Student: The target is RNaseH, with this sequence: MAVVTIFSDASYCDRYKVAGYAFRVSCCRGLRKGSGSVLDGVPDNNVAEMLAVVKALDSAVESGMVHKGDSIIHYCDSQVAIKRLEQGVNARSCEAEKSLHKRLKTLSERYTLCLELRHMRGHGGYRGPHRASMSDCDILARQSMNQARRAKRGQQ
The starting design is a 94-residue minibinder: MSELARQLKNNGFWDLVDIIYHANDEELARVLREDFGFSEEEVRRIKRAATFIMNFFFRGGDDPSRLSPEDRERFDAYERLMKRVYRRVKRAAQ

A model of the two together, with the target as the first chain:
């Protein structure tokens, strides 16, 4: 059973309703980074941040970085996303939020994960390892969002 | 070249520190000695340095300037050691 550290971030373009996400996963099994674009199904930045958390865990499981019974500490800079993912959603939550909360819970239960979400500011402070990890995620997420924006624009 | 050696060469400074922190001790020692030319004593110091630095952050530290003068001096010395390690790893054969 390992302790796995994950960082994630998202970038959202409200004009085109597109997002980019990125994540960094590290543990005794190595270091893995990933990113991607989302062209639809993301109505706001809060959903984009929630999606980045879920995509990071999905990828970590699929790639073998996370195994059954692992403990996970996940850092993200959105307090709203953390609240929605930990405390669940209500009748006023959109379908995207409900789906992401359910997916995270399903993954955690299926793999018997001890998941802790921690808030971390994306800016300021000492330029140490956690700040560097969030900065890397921010850059990759913005790059992926820009790719998604260009792809959406070309559909016109 | 081993996956550990590849990850050390291909990642930035703080990622290198994190990789060393997590690495299996026997594999790390082999890679640092054989691929990057470190002595056994240097390898032990390198693991101690990465461990001290990363434990500070995982235990909720956010700013080494808030450490006691003694611990801040240790942190700074270990960071300098890790910077030397990073430079040697980056200069290793292409």
Where do they meet?

Tutor: The site spans target strands carrying T5, R24, L31 and Y75, a loop around Y126, and a helix carrying P129 and H130. The binder approaches mainly with helices 2 and 4. All structures and binding effects here are computer predictions, not laboratory measurements.

Student: What does F57L+E79I do? The binder's F57, in helix 4, rests on target Y126, G128 and P129, while E79, in helix 5, hydrogen-bonds to Y126.

Tutor: It scores far below the start. L57 loses G128, and I79 only grazes Y126. Either the smaller side chain or the missing hydrogen bond could be responsible.

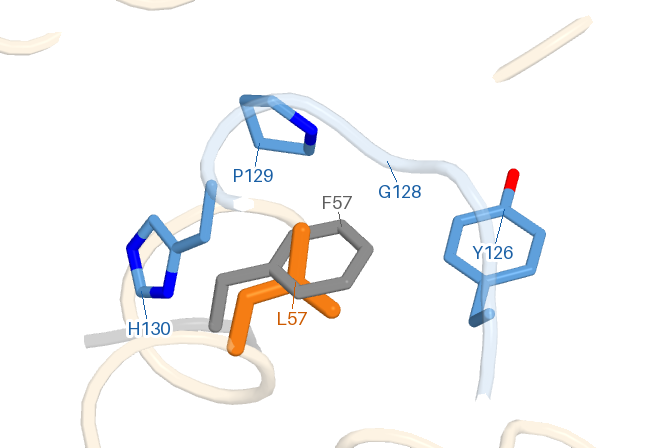
F57L beside target Y126, G128, P129 and H130, with the old side chain gray, the new orange and target residues blue. Only one of the repeated predictions is pictured each time, with dashes for its possible hydrogen bonds; only those that persist from model to model count as bonds in the text.

Student: And D62W+P64D, in a binder loop? D62 brushes target Y126, and P64 lies against it.

Tutor: The predicted effect is strongly negative. W62 reaches target M120, and both new residues hydrogen-bond to Y126's backbone. However, binder W14 and F57 lose Y126, suggesting that the new contacts disturb the existing fit.

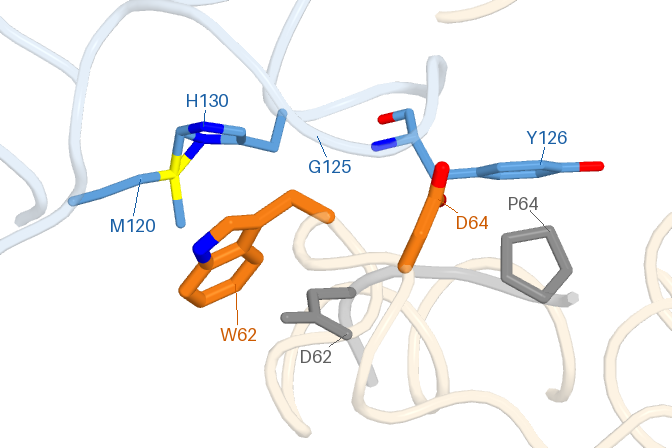
D62W+P64D near target M120, Y126 and H130.

Student: What about D15E+M54Q? D15, in helix 2, forms salt bridges with target R24 and K33; M54, in helix 4, touches target P129.

Tutor: That ranks far worse than the start. E15 keeps R24 but loses K33, and Q54 sets a polar amide against the proline ring. Either could be costly.

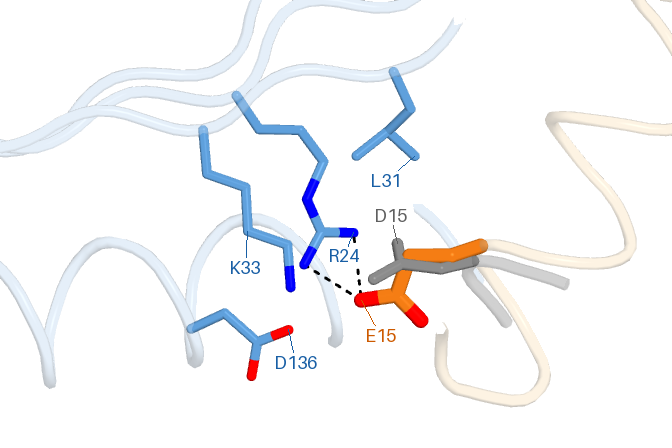
D15E among target R24, L31, K33 and D136.

Student: In helix 1, Q7 hydrogen-bonds to the backbone of target L31. How does Q7M fare?

Tutor: It scores about level, so the start remains the working design. M7 lies against target G30 and L31, perhaps offsetting the lost bond with nonpolar contact.

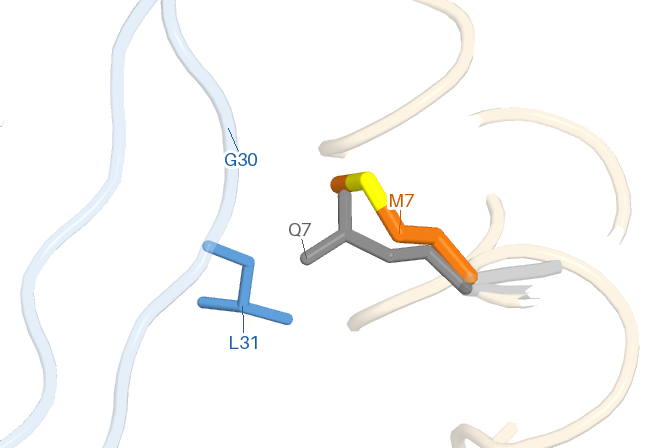
Q7M beside target G30 and L31.

Student: And Q7E+N24L, where the binder's loop residue N24 has no lasting target contact?

Tutor: This is expected to be a stronger binder and becomes the working design. E7 keeps the backbone bond, touches target G30 and pairs with target R32, while L24 meets target C28. Charge pairing or nonpolar burial might explain the gain.

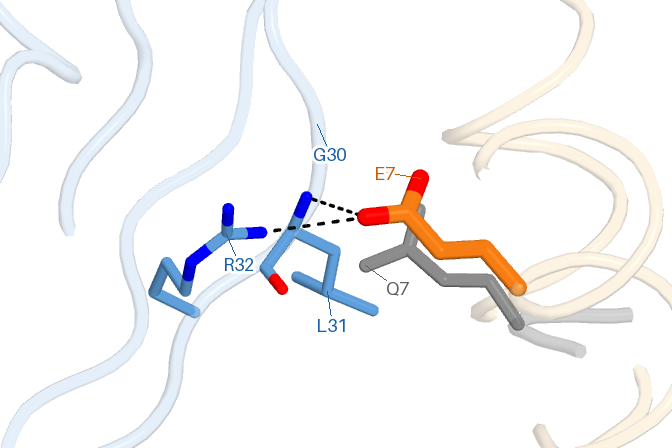
Q7E with target G30, L31 and R32.

Student: What happens with E7R+P64K, replacing that R32 partner and the proline on target Y126?

Tutor: It scores far below the working design. No reliable binding arrangement emerges, so contacts cannot explain it. Repulsion from R32 or a loosened binder loop is conceivable.

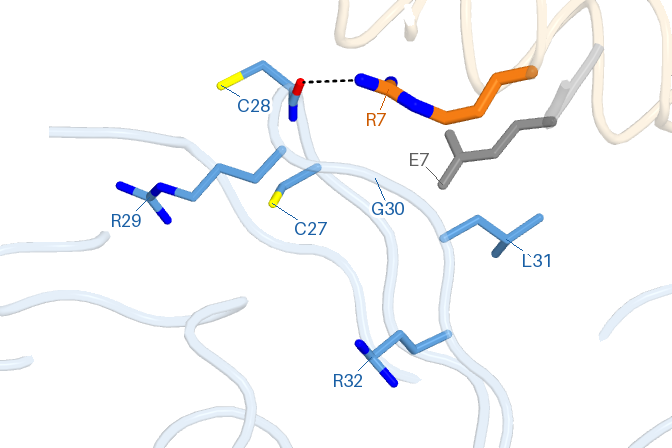
E7R and the target stretch from C27 to R32.

Student: How about E7T+D18N+L24D+F58N? Binder E7 and L24 sit as before. D18, in helix 2, bonds to target R24 and S26, and F58, in helix 4, lies on target T5, Y75 and H130.

Tutor: The predicted effect is heavily negative. T7 and D24 make no stable contact, N18 loses the salt bridge, and N58 trades the ring's packing for a hydrogen bond to H130. These losses probably add up, though their shares are unknown.

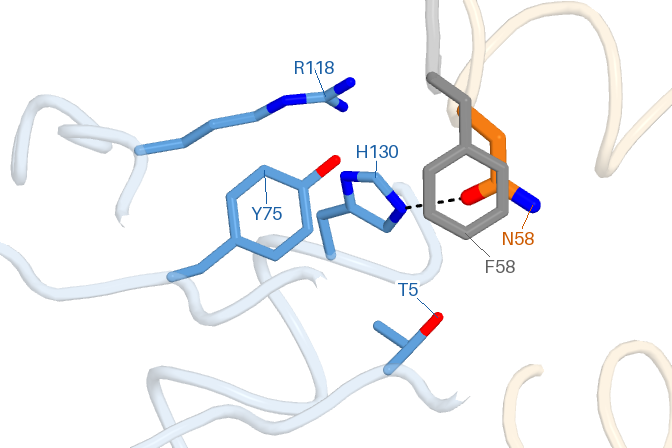
F58N near target T5, Y75, R118 and H130.

Student: And E7L alone, at the position touching target G30, L31 and R32?

Tutor: It ranks better and is carried forward. L7 simply rests on G30, so the salt bridge and backbone bond are dispensable. Leucine may cover the exposed glycine well or favor the binder's helix, but the contacts don't explain why methionine brought no gain.

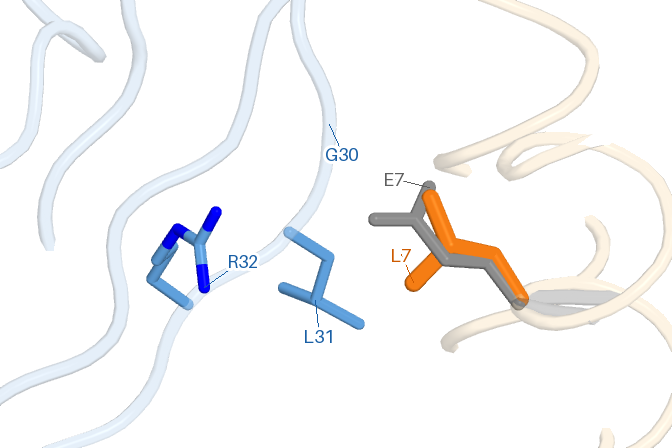
E7L beside target G30, L31 and R32.

Student: W14, in helix 2, covers target Y126, G128, P129 and A132 and hydrogen-bonds to the backbone of target R127. What does W14Y do?

Tutor: It is expected to be a much weaker binder. Y14 keeps that bond and most of the neighbors, exchanging Y126 for packing on R127. Tryptophan's broader ring may fit better, although the contacts hardly account for such a drop.

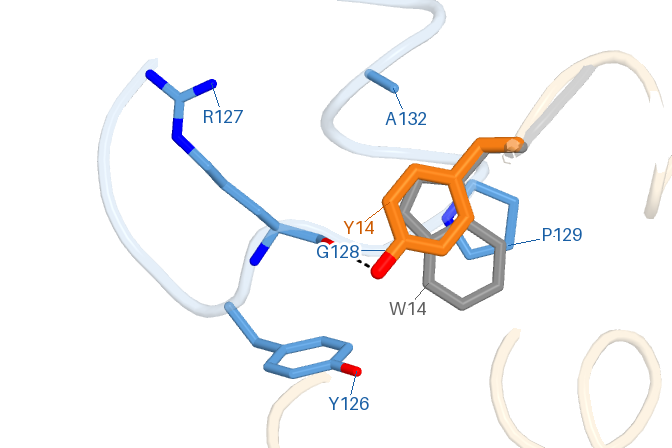
W14Y against target Y126, R127, G128, P129 and A132.

Student: And S65R, at a binder loop position with no persistent target contact?

Tutor: The ranking hardly moves, and S65 stays. R65 only skims target G125 and Y126, probably remaining mostly in solvent.

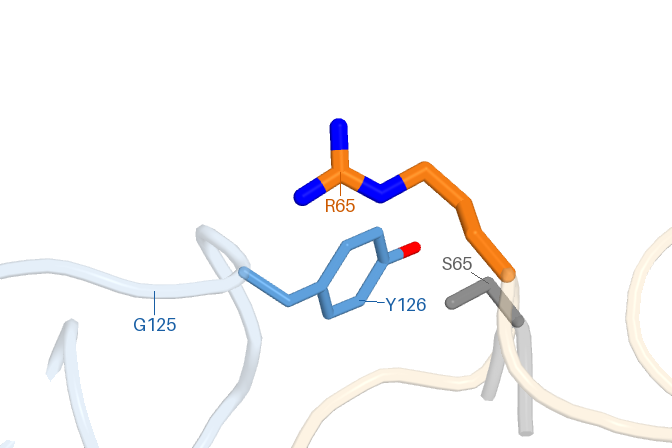
S65R near target G125 and Y126.

Student: What about D18F+M54I+F58H+A93P? D18 bonds to target R24 and S26, M54 touches target P129, and F58 lies on target T5, Y75 and H130. A93, near the binder's end, is out of contact.

Tutor: It scores above the working design and replaces it. F18 gives up the polar bonds but spreads across target T5, F7, R24, P129 and H130. H58 packs against target I73, Y75 and H130, hydrogen-bonding to the latter two and keeping a backbone bond to target R118. I54 stays on P129, P93 remains clear, and binder H22 gains backbone partners in target V3 and S26. Fuller packing with well-placed polar groups plausibly helps, but no single mutation can take the credit.

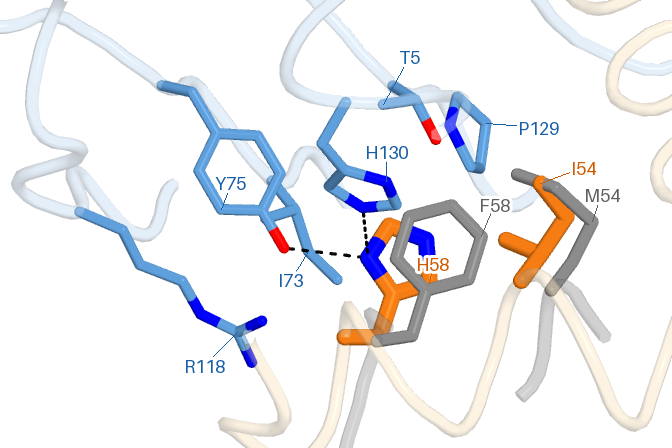
F58H+M54I among target T5, I73, Y75, R118, P129 and H130.

Student: Then what does I54A do to that position on target P129?

Tutor: The predicted effect is negative. A54 loses P129 and merely grazes target H130, while binder W14 loses its hydrogen bond. A methyl group seems too small to support this patch.

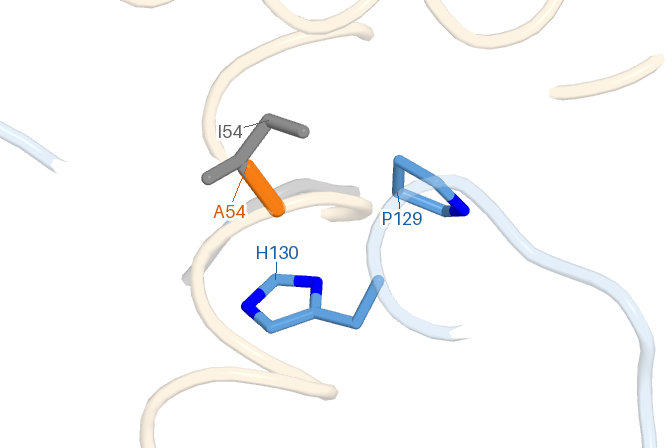
I54A beside target P129 and H130.

Student: And F18L+F57L+P64L+F75H? F18 has that broad footprint, F57 lies on target Y126, P129 and H130, and P64 and helix 5's F75 both touch Y126.

Tutor: This ranks far worse. L18 retains only target F7 and P129. L57 and L64 keep their predecessors' partners, and H75 adds a hydrogen bond to Y126. The shrunken footprint at 18 is a plausible cause, though the other mutations may contribute.

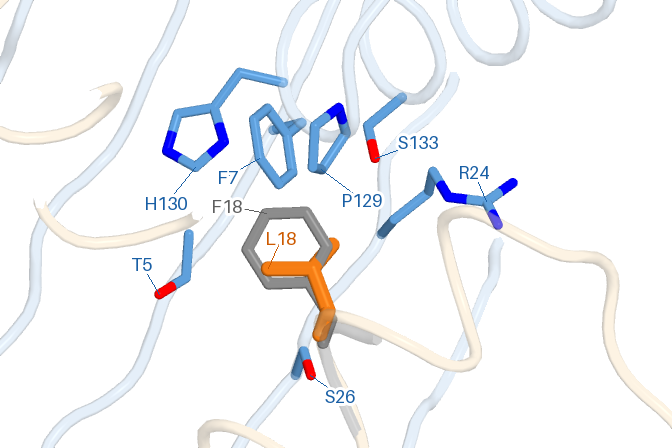
F18L among target T5, F7, R24, P129 and H130.

Student: What about F18Y at that same position?

Tutor: It scores about the same, so F18 stays. Y18 preserves the packing and hydrogen-bonds to target H130, while binder H58 loses its own bond to H130. The hydroxyl may just swap one interaction for another.

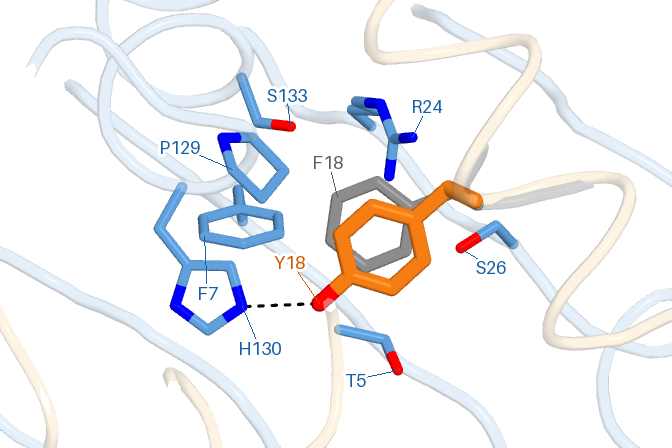
F18Y with target T5, F7, R24, P129 and H130.

Student: I53, in helix 4, also touches target P129. How does I53V fare?

Tutor: The predicted effect is neutral, and I53 is kept. V53 no longer reaches the target consistently, suggesting this contact is peripheral.

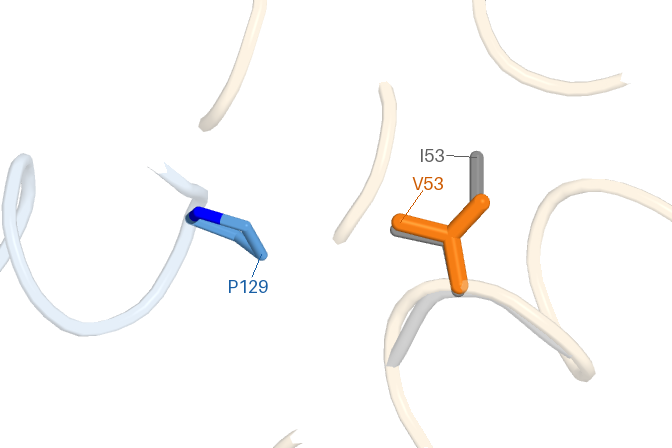
I53V near target P129.

Student: And I19M, where helix 2 rests on target L31?

Tutor: Binding is expected to be similar, leaving the working design unchanged. M19 keeps L31 and adds target G30; either nonpolar side chain apparently serves.

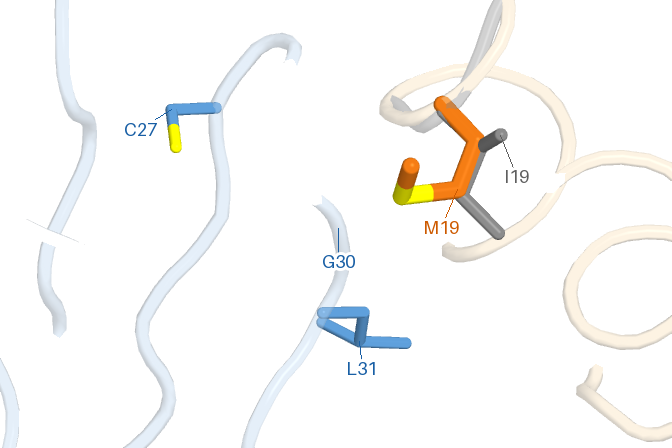
I19M beside target C27, G30 and L31.

Student: What does F18Y+F57Y do? Both phenylalanines lie on target P129 and H130, and F57 also touches target Y126.

Tutor: It ranks about level and isn't adopted. Y18 again bonds to H130, while Y57 keeps P129 and H130 but loses Y126. Since F18Y alone is neutral too, tyrosine seems tolerated at 57.

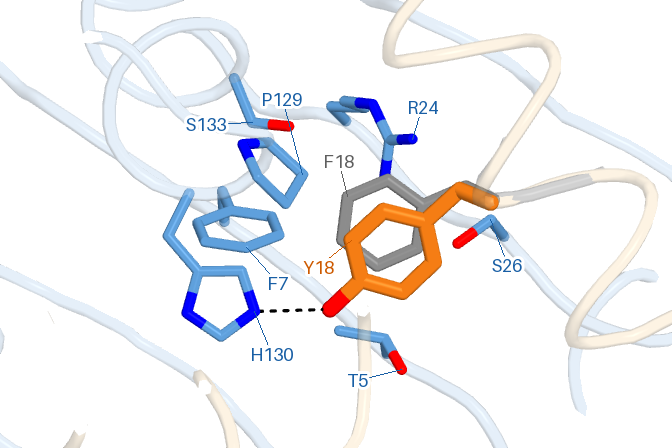
F18Y amid target T5, F7, R24, P129 and H130.

Student: And H22K? H22, in helix 2, hydrogen-bonds to target V3, T5 and S26 and packs against target V4, S26 and C27.

Tutor: It scores below the working design. K22 still bonds to V3 and T5 but loses the S26 bonds and the V4 contact. A flexible lysine probably cannot match a compact ring that both donates and accepts hydrogen bonds.

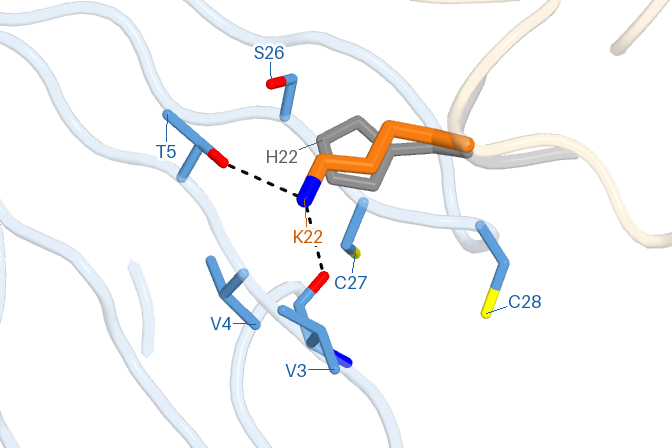
H22K near target V3, V4, T5, S26 and C27.

Student: Which design comes out best overall?

Tutor: The one carrying Q7L+D18F+N24L+M54I+F58H+A93P. It ranks far better than the start and has a confidently predicted interface: MSELARLLKNNGFWDLVFIIYHALDEELARVLREDFGFSEEEVRRIKRAATFIINFFHRGGDDPSRLSPEDRERFDAYERLMKRVYRRVKRAPQ

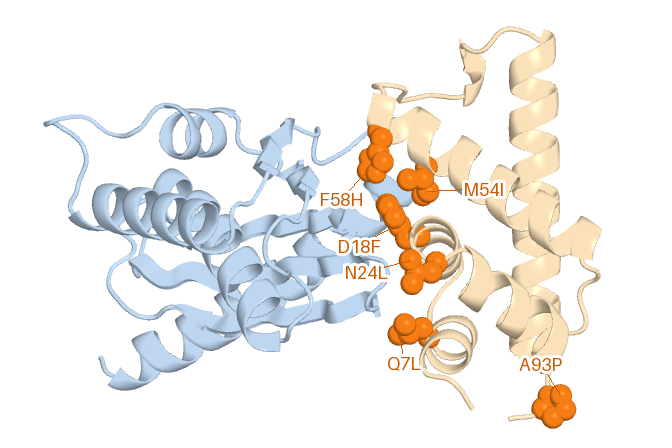
The final complex, with the target pale blue, the binder pale orange and side chains that differ from the start as orange spheres.

Student: So what does this target want from a binder?

Tutor: The predictions favor aromatic and nonpolar cover around target P129 and H130: tryptophan at binder position 14, phenylalanine or tyrosine at 18 and 57, and a substantial nonpolar side chain such as isoleucine at 54. Along the target strands, they favor histidine at 22, leucine at 7, and isoleucine or methionine at 19.

The best design also has H58 bonding to target Y75 and H130, D15 paired with target R24 and K33, L24 on target C28, and P64, F75 and E79 around target Y126. These were only changed in combinations, so their individual value is less certain.

The predictions argue against shrinking 14 or 54 and against lysine at 22, and every combination replacing P64 or putting leucine at 57 ranks far worse. Extra hydrogen bonds or salt bridges are no guarantee of gain, while close packing on this site appears the better guide.